The target is the universal stress protein of Halarsenatibacter silvermanii.

Target sequence: MEKILLAYDGSETCDKAVGKVSELAQDLNASVTVITVVESATSAPSLQNGYSSQREEKAREMAEKCAERIGIENVNIIAKEGNPAHLICNEAEKGDFDLVVMGERGKSRIKRFLIGSTTEKVVRQSKKSVMVVK

Starting nanobody sequence: QVQLVESGGGLVQAGGSLRLSCAASGFISSRAIMHWYRQAPGKEREWVAAIFLRNSNTHYADSVKGRFTISRDNAKNTVYLQMNSLKPEDTAVYYCNVYQIDSEDPADSYWGQGTQVTVSS

Here is the predicted structure of the unmutated complex.
């Protein structure tokens, strides 16, 4: 059974990736896991459960809403705070996923026609197949 | 320019049945996914069921599996939710949603206004 990891950040291009995953998962009879990573505050490691919990909970809510849109049973959720490209690549390996799906750009303001920095890093660094949806 | 209108809600005794309808007007892609969601007072909206228009495959939340059936009329832009063995916990506003995978619309999805279902014990 194919295993798909969808990296979701709520951006418009990432919303198009959701639709592609919905079709692929049904057509391949694949399992889907949605991963949402919110970036850490840079200056201090968050050892206080309250702060980390709040950011991670927001990521989880975002991933849960994404999972509902996919429209199949048993979509799994991973919500984390940290470096997006690192965590996406790590989860793809750890979970033995067959395909990572991402939007072309994230939430950052980026010149049109440029790939987002997280997406670029995942494409270059992942050992798994990566699909970038435009 | 898709409009969705839900109907068929109402008051029913526990153990009873209702059939909801969602009539769509405007263009609906043959690759669209139609969903039912519900929202009880003070709770977050939850997904209930989906039907993929391309192949009519259906999917259900665990809480309704075996009791609810989503279906479509191939001749109409209408999706149904047959709700059997209703429980007080099924009391909610039920919303129809269409997700148009190949739409150029930035929203990608459209919602109806909802229809109230109330299940009394």
């Amino acid at each position: 059974m194919e295993k798909i990891l969808l990296a979701y950040d709520g951006s418009e291009t990432c919303d198009k990736a959701v639709g592609k995953v919905s079709e692929l998962a049904q057509d391949l009879n694949a399992s889907v896991t949605v991963i949402t990573v919110v970036e850490s505050a840079t200056s201090a490691p968050s050892l206080q459960n309250g702060y980390s919990s709040q950011r991670e909970e927001k990521a989880r809510e975002m991933a849960e809403k994404c999972a509902e849109r996919i429209g199949i049973e048993n979509v799994n959720i991973i919500a984390k705070e940290g470096n997006p490209a690192h965590l996406i690549c790590n989860e793809a390996e750890k979970g033995d996923f067959d395909l990572v799906v991402m939007g072309e750009r994230g939430k950052s303001r980026i010149k049109r026609f440029l790939i987002g920095s997280t997406t670029e890093k995942v494409v270059r660094q992942s050992k798994k197949s990566v699909m970038v949806v435009k | 320019q898709v409009q969705l209108v839900e109907s068929g809600g109402g008051l029913v005794q526990a153990g009873g049945s209702l059939r909801l309808s969602c009539a769509a007007s405007g263009f609906i892609s043959s690759r669209a996914i139609m969903h039912w969601y519900r929202q009880a007072p003070g709770k977050e909206r939850e997904w209930v069921a989906a039907i993929f228009l391309r192949n009519s495959n259906t999917h259900y939340a665990d809480s309704v599996k075996g009791r609810f059936t989503i279906s479509r009329d191939n001749a109409k832009n209408t999706v149904y939710l047959q709700m059997n063995s209703l429980k007080p916990e099924d009391t909610a506003v039920y919303y129809c949603n269409v997700y148009q995978i190949d739409s150029e619309d930035p929203a990608d999805s459209y919602w109806g206004q909802g229809t109230q279902v109330t299940v009394s014990s």

All structures, and every gain or loss of binding, are computed rather than measured.

## Trial 1: I101P and S109E

In the binder's CDR3, I101 rests against target G19 and E23, while S109 has no lasting contact. The pair gives a predicted gain and is kept. P101 only grazes target D15, K16 and G19, and binder Y99 lets go of G19, but E109 forms a salt bridge with target R69 and binder H59 gains a hydrogen bond to target Q26. The new polar contacts may outweigh the lost packing.

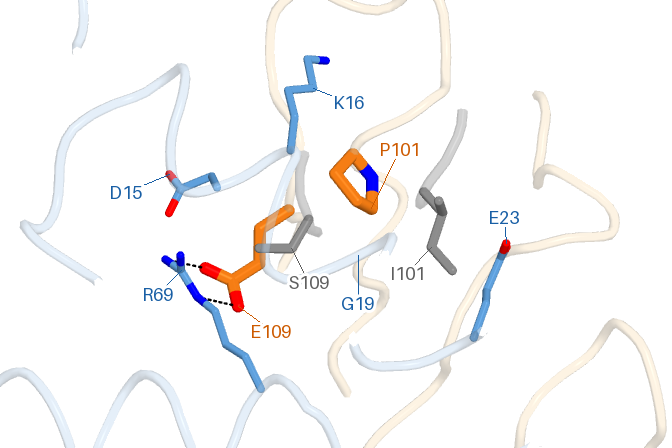
I101P and S109E near target G19, E23 and R69, with old side chains gray, new ones orange and target residues blue. Dashes in these pictures mark polar contacts in a single prediction; a bond that most other predictions lack is treated as absent in the text.

## Trial 2: R31K and Q100F

R31 in CDR1 pairs with target E23, close to the like-charged K20; Q100 in CDR3 has no stable contact. A large predicted loss follows. K31 scarcely reaches E23, and F100 finds no partner. Target R69 gains a salt bridge with binder D108 but loses its bonds to binder H35 and E109. Lysine's shorter reach, a shift in CDR3, or both could be responsible.

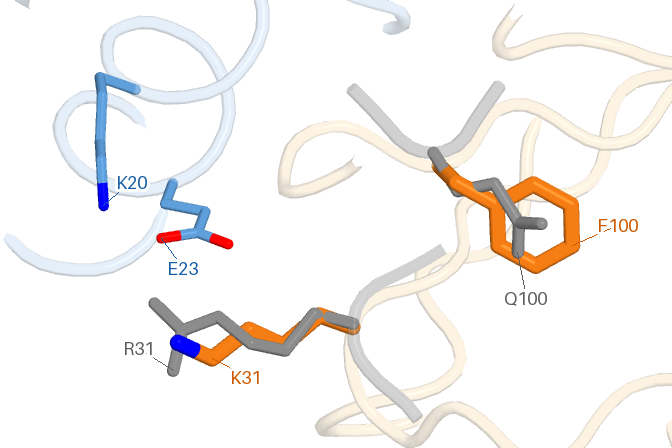
R31K and Q100F, with target K20 and E23.

## Trial 3: Y99L and S103T

In CDR3, Y99 hydrogen-bonds to the backbone of target D15 and lies against V18 and R69, whereas S103 has no regular partner. The result is a large predicted loss. The variant cannot be placed reliably on the target, and removal of the aromatic ring is a plausible but unisolated cause.

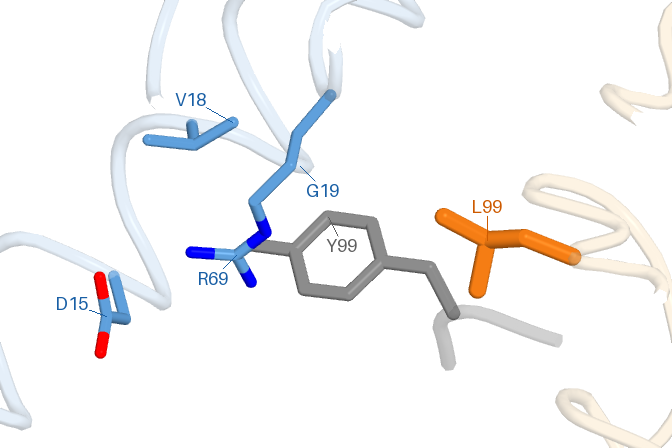
Y99L, with target D15, V18, G19 and R69.

## Trial 4: F52L and N55S

In CDR2, F52 covers target S22, Q26, G71 and I72, and N55 brushes Q26. These edits bring a large predicted loss, with no dependable binding geometry. Leucine may be too small to span the patch beneath the ring, although N55S could also contribute.

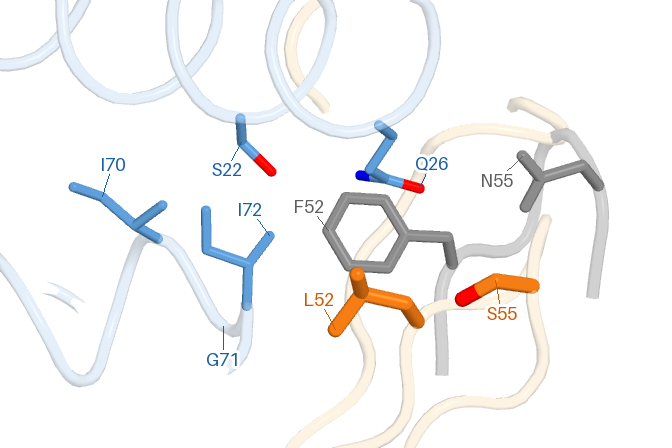
F52L and N55S, with target S22, Q26, G71 and I72.

## Trial 5: Y99W and Q100L

Binder Y99 contacts target V18, R69 and the D15 backbone, while its neighbour Q100 is unengaged. Together the edits yield a predicted gain and are carried forward. W99 gives up the hydrogen bond but lies across target V18, G19 and R69; L100 makes no lasting contact. The broader ring probably suits the space beside glycine, though its effect is not separated from that of L100.

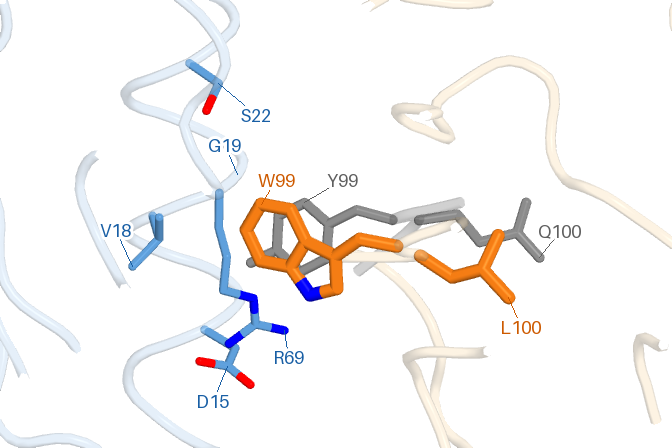
Y99W and Q100L, with target D15, V18, G19 and R69.

## Trial 6: N55H

N55 in CDR2 makes only glancing contact with target Q26. Histidine produces a predicted loss. H55 sits more fully against Q26, but binder R54 loses its packing and salt bridge with target E23, suggesting that the ring disturbs a more valuable neighbour.

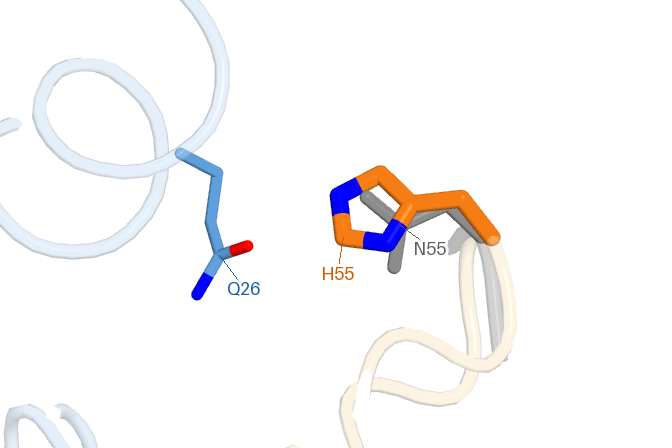
N55H beside target Q26.

## Trial 7: I33T

I33 in CDR1 lightly touches target S22, R69 and I70. The edit leads to a predicted loss. T33 holds no contact, and binder H35, R54 and H59 lose, respectively, a bond to the target R69 backbone, a salt bridge with E23 and packing against Q26. Isoleucine may therefore help position the residues around it.

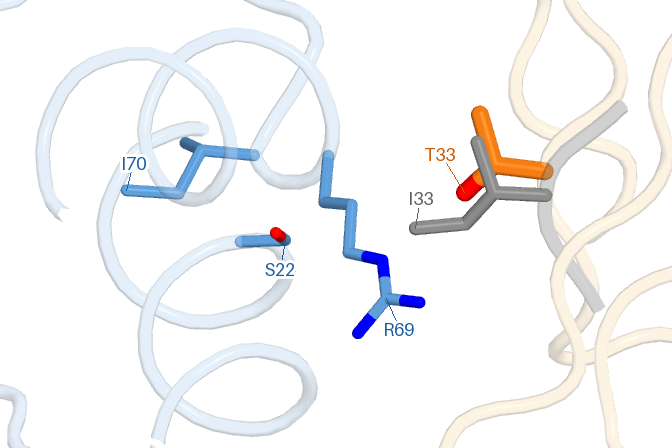
I33T, with target S22, R69 and I70.

## Trial 8: R54K and N55S

In CDR2, R54 forms salt bridges with target E23 and D27, and N55 skims Q26. Against the best design so far, this is a predicted loss. S55 hydrogen-bonds to Q26, but K54 engages neither acid. Positive charge alone seems insufficient, perhaps because reaching both takes arginine's longer, forked side chain.

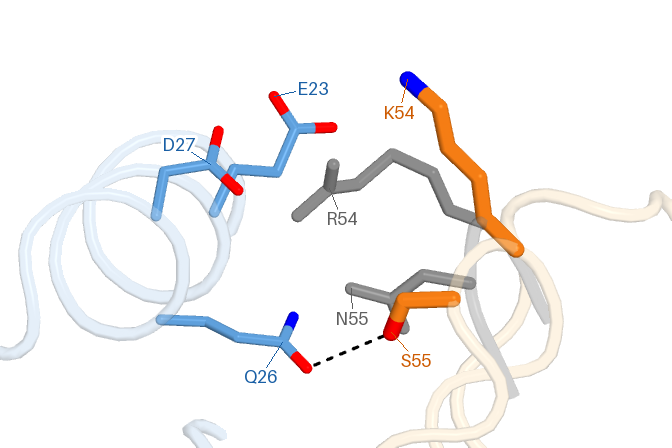
R54K and N55S, with target E23, Q26 and D27.

## Trial 9: W99Y and E104D

In CDR3, W99 lies on target V18, G19 and R69, and E104 grazes K16. The predicted loss is large. Y99 recovers its bond to the target D15 backbone but leaves G19, and D104 still only grazes K16. Binder R54 loses its salt bridge with target E23, and binder H59 its packing on target Q26. This fits a preference for tryptophan, although E104D may share the blame.

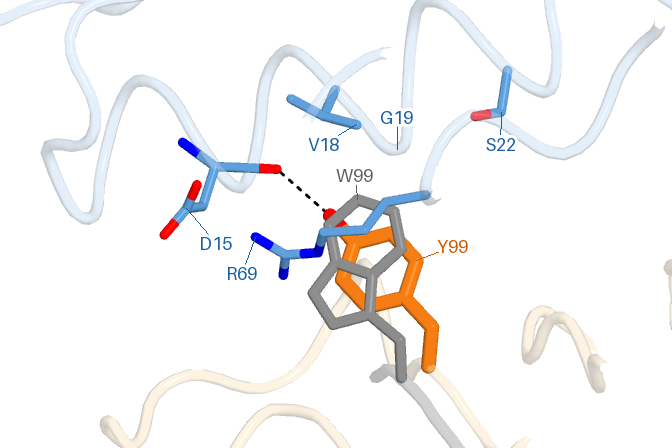
W99Y, with target D15, V18, G19 and R69.

## Trial 10: I33F and A50R

Binder I33 brushes target S22, R69 and I70, and A50 in CDR2 sits against target G71. Enlarging both causes a large predicted loss. No trustworthy model of the complex emerges; either side chain could crowd a spot where the proteins approach closely.

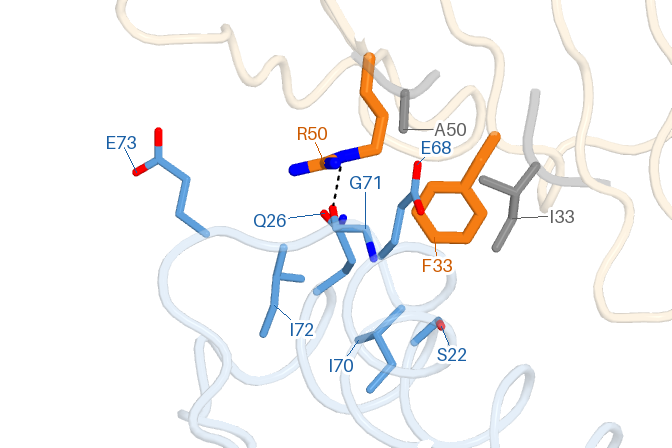
A50R and I33F, with target S22, I70, G71 and nearby residues.

## Trial 11: N55H and W99Q

Binder N55 just reaches target Q26, while binder W99 covers target V18, G19 and R69. The combination shows a large predicted loss, and its placement is uncertain. Since N55H alone costs less, losing the aromatic surface at 99 probably adds to the damage.

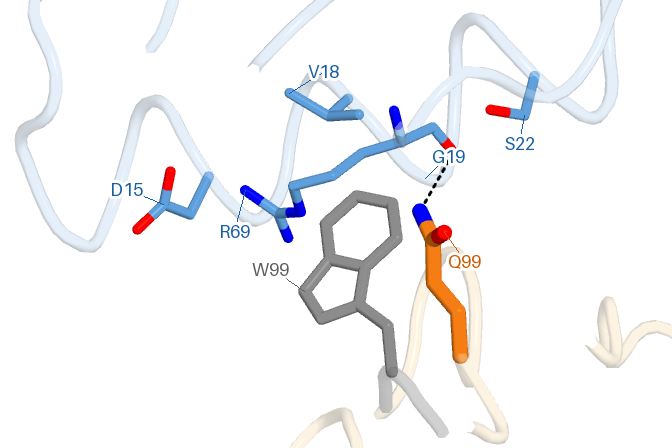
W99Q, with target V18, G19 and R69.

## Trial 12: D108N

D108 in CDR3 holds a negative charge close to target D15. Its replacement earns a predicted gain and joins the best design so far. N108 hydrogen-bonds to D15, so an amide of nearly the same size appears to turn repulsion into attraction.

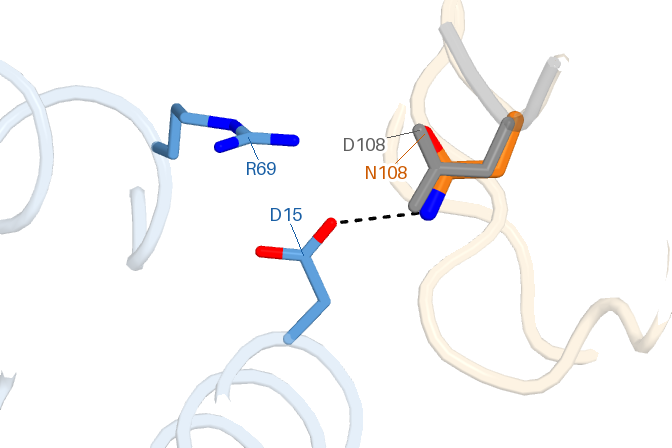
D108N, with target D15 and R69.

## Trial 13: H59M

H59 in CDR2 hydrogen-bonds to target Q26 and E73 and nestles against them, G71 and I72. Methionine incurs a large predicted loss. The complex is too uncertain to assign contacts, but a flexible, nonpolar chain is unlikely to reproduce histidine's shape or hydrogen bonds.

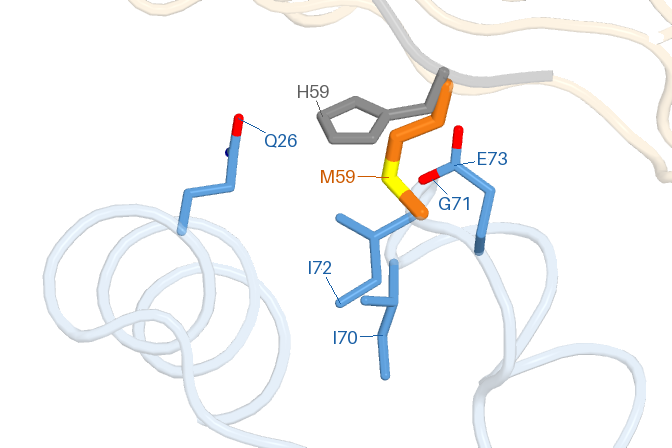
H59M laid onto the earlier design's pose, with target Q26, G71, I72 and E73.

## Trial 14: S56D and A107D

Neither S56 in CDR2 nor A107 in CDR3 consistently touches the target. Predicted binding is essentially unchanged, and the edits are not kept. Both aspartates also lack partners, which probably explains why the added charge matters little.

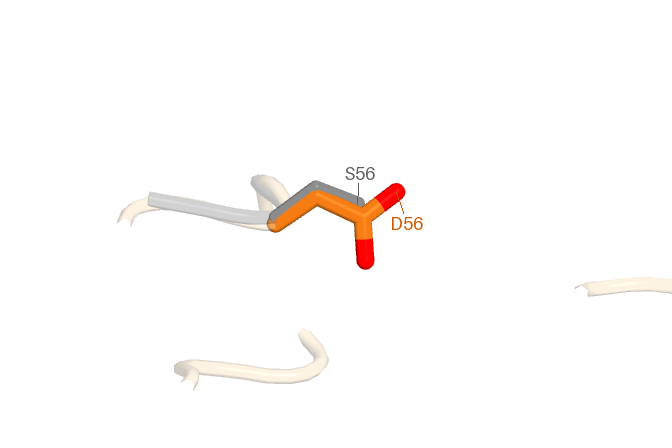
S56D, with no target residue near enough to draw.

## Trial 15: F52Y and P101W

Binder F52 rests on target S22, Q26, G71 and I72, and binder P101 now meets target G19. A predicted gain results, and both edits are retained. Y52 keeps its packing except at G71 and hydrogen-bonds to the target I70 backbone, while W101 spreads over target K16, G19 and E23. The added hydroxyl, the wider coverage of the helix, or both may account for the gain.

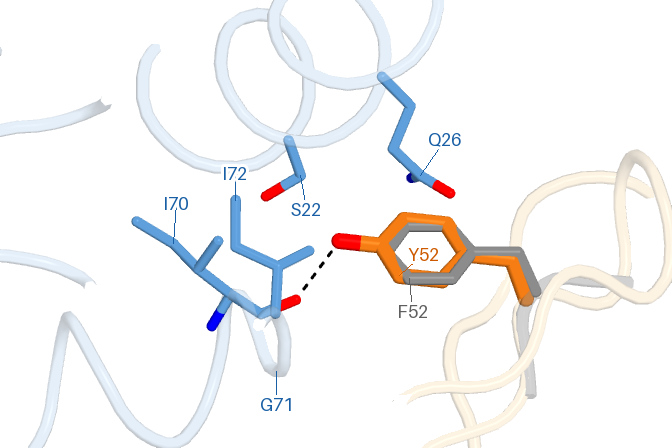
F52Y, with target S22, Q26, I70, G71 and I72.

## Trial 16: I33T and H59F

Binder I33 skims target S22, R69 and I70; binder H59 bonds to target Q26 and E73 and lies against G71 and I72. The outcome is a large predicted loss, without a reliable binding mode. It exceeds the loss from I33T alone, suggesting that a ring lacking hydrogen-bonding groups cannot replace histidine.

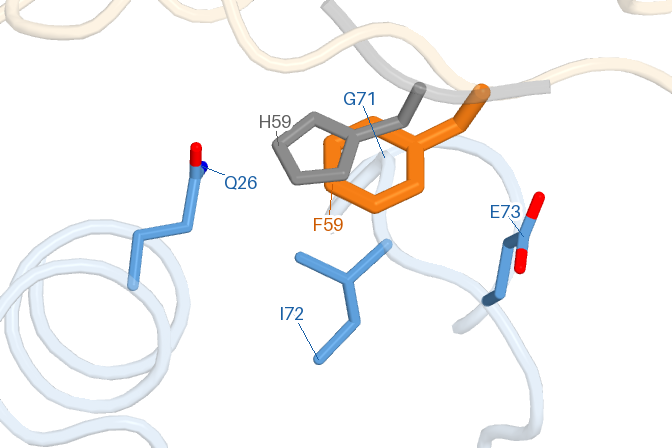
H59F, with target Q26, G71, I72 and E73.

## Trial 17: I33L and S103N

Binder I33 lightly contacts target S22, R69 and I70, and S103 in CDR3 now brushes target K16. These edits give a large predicted loss. L33 keeps the light contacts and also grazes target Q26, while N103 still brushes K16. However, binder H35 loses its bond to the target E68 backbone, and binder Y52 its contacts with target S22 and I70. Leucine's different branching may displace these neighbours, though S103N cannot be excluded.

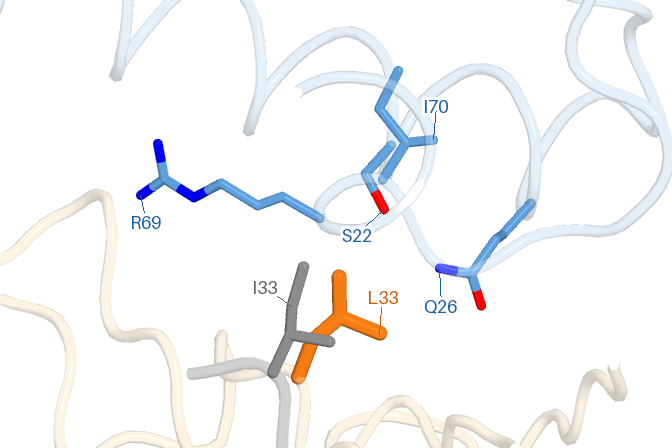
I33L, with target S22, Q26, R69 and I70.

## The resulting design

The best design overall comes from trial 15. It carries F52Y, Y99W, Q100L, I101W, D108N and S109E, and shows a large predicted gain over the start, with a confidently modelled interface.

Final sequence: QVQLVESGGGLVQAGGSLRLSCAASGFISSRAIMHWYRQAPGKEREWVAAIYLRNSNTHYADSVKGRFTISRDNAKNTVYLQMNSLKPEDTAVYYCNVWLWDSEDPANEYWGQGTQVTVSS

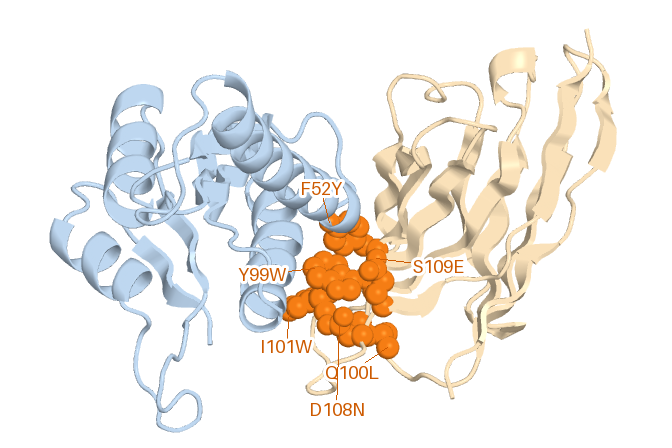
The final complex, with the target pale blue, the binder pale orange and side chains that differ from the start as orange spheres.

Against the target helix from D15 to E23, the predictions favor broad aromatic side chains, with tryptophan at binder positions 99 and 101. Where target Q26 meets residues I70 to E73, they favor rings that also hydrogen-bond, namely binder Y52 and H59. The preferences at 52, 99 and 101 rest on paired edits.

Around these rings, the predictions favor matched polar groups: binder R31 and R54 for target E23, with R54 also reaching D27; binder E109 for target R69; and a neutral amide at binder 108 beside target D15. Binder H35, Y37, W47, N57, Y60 and K65 also contact the target, and binder E104 pairs with target K16, but none is tested alone.

Binder I33 appears best left as isoleucine despite its light contacts, and position 50 is probably best kept small. The predictions argue against nonaromatic residues at binder 52 or 99, nonpolar replacements at 59, histidine at 55, lysine in place of the interface arginines, and an acid facing target D15.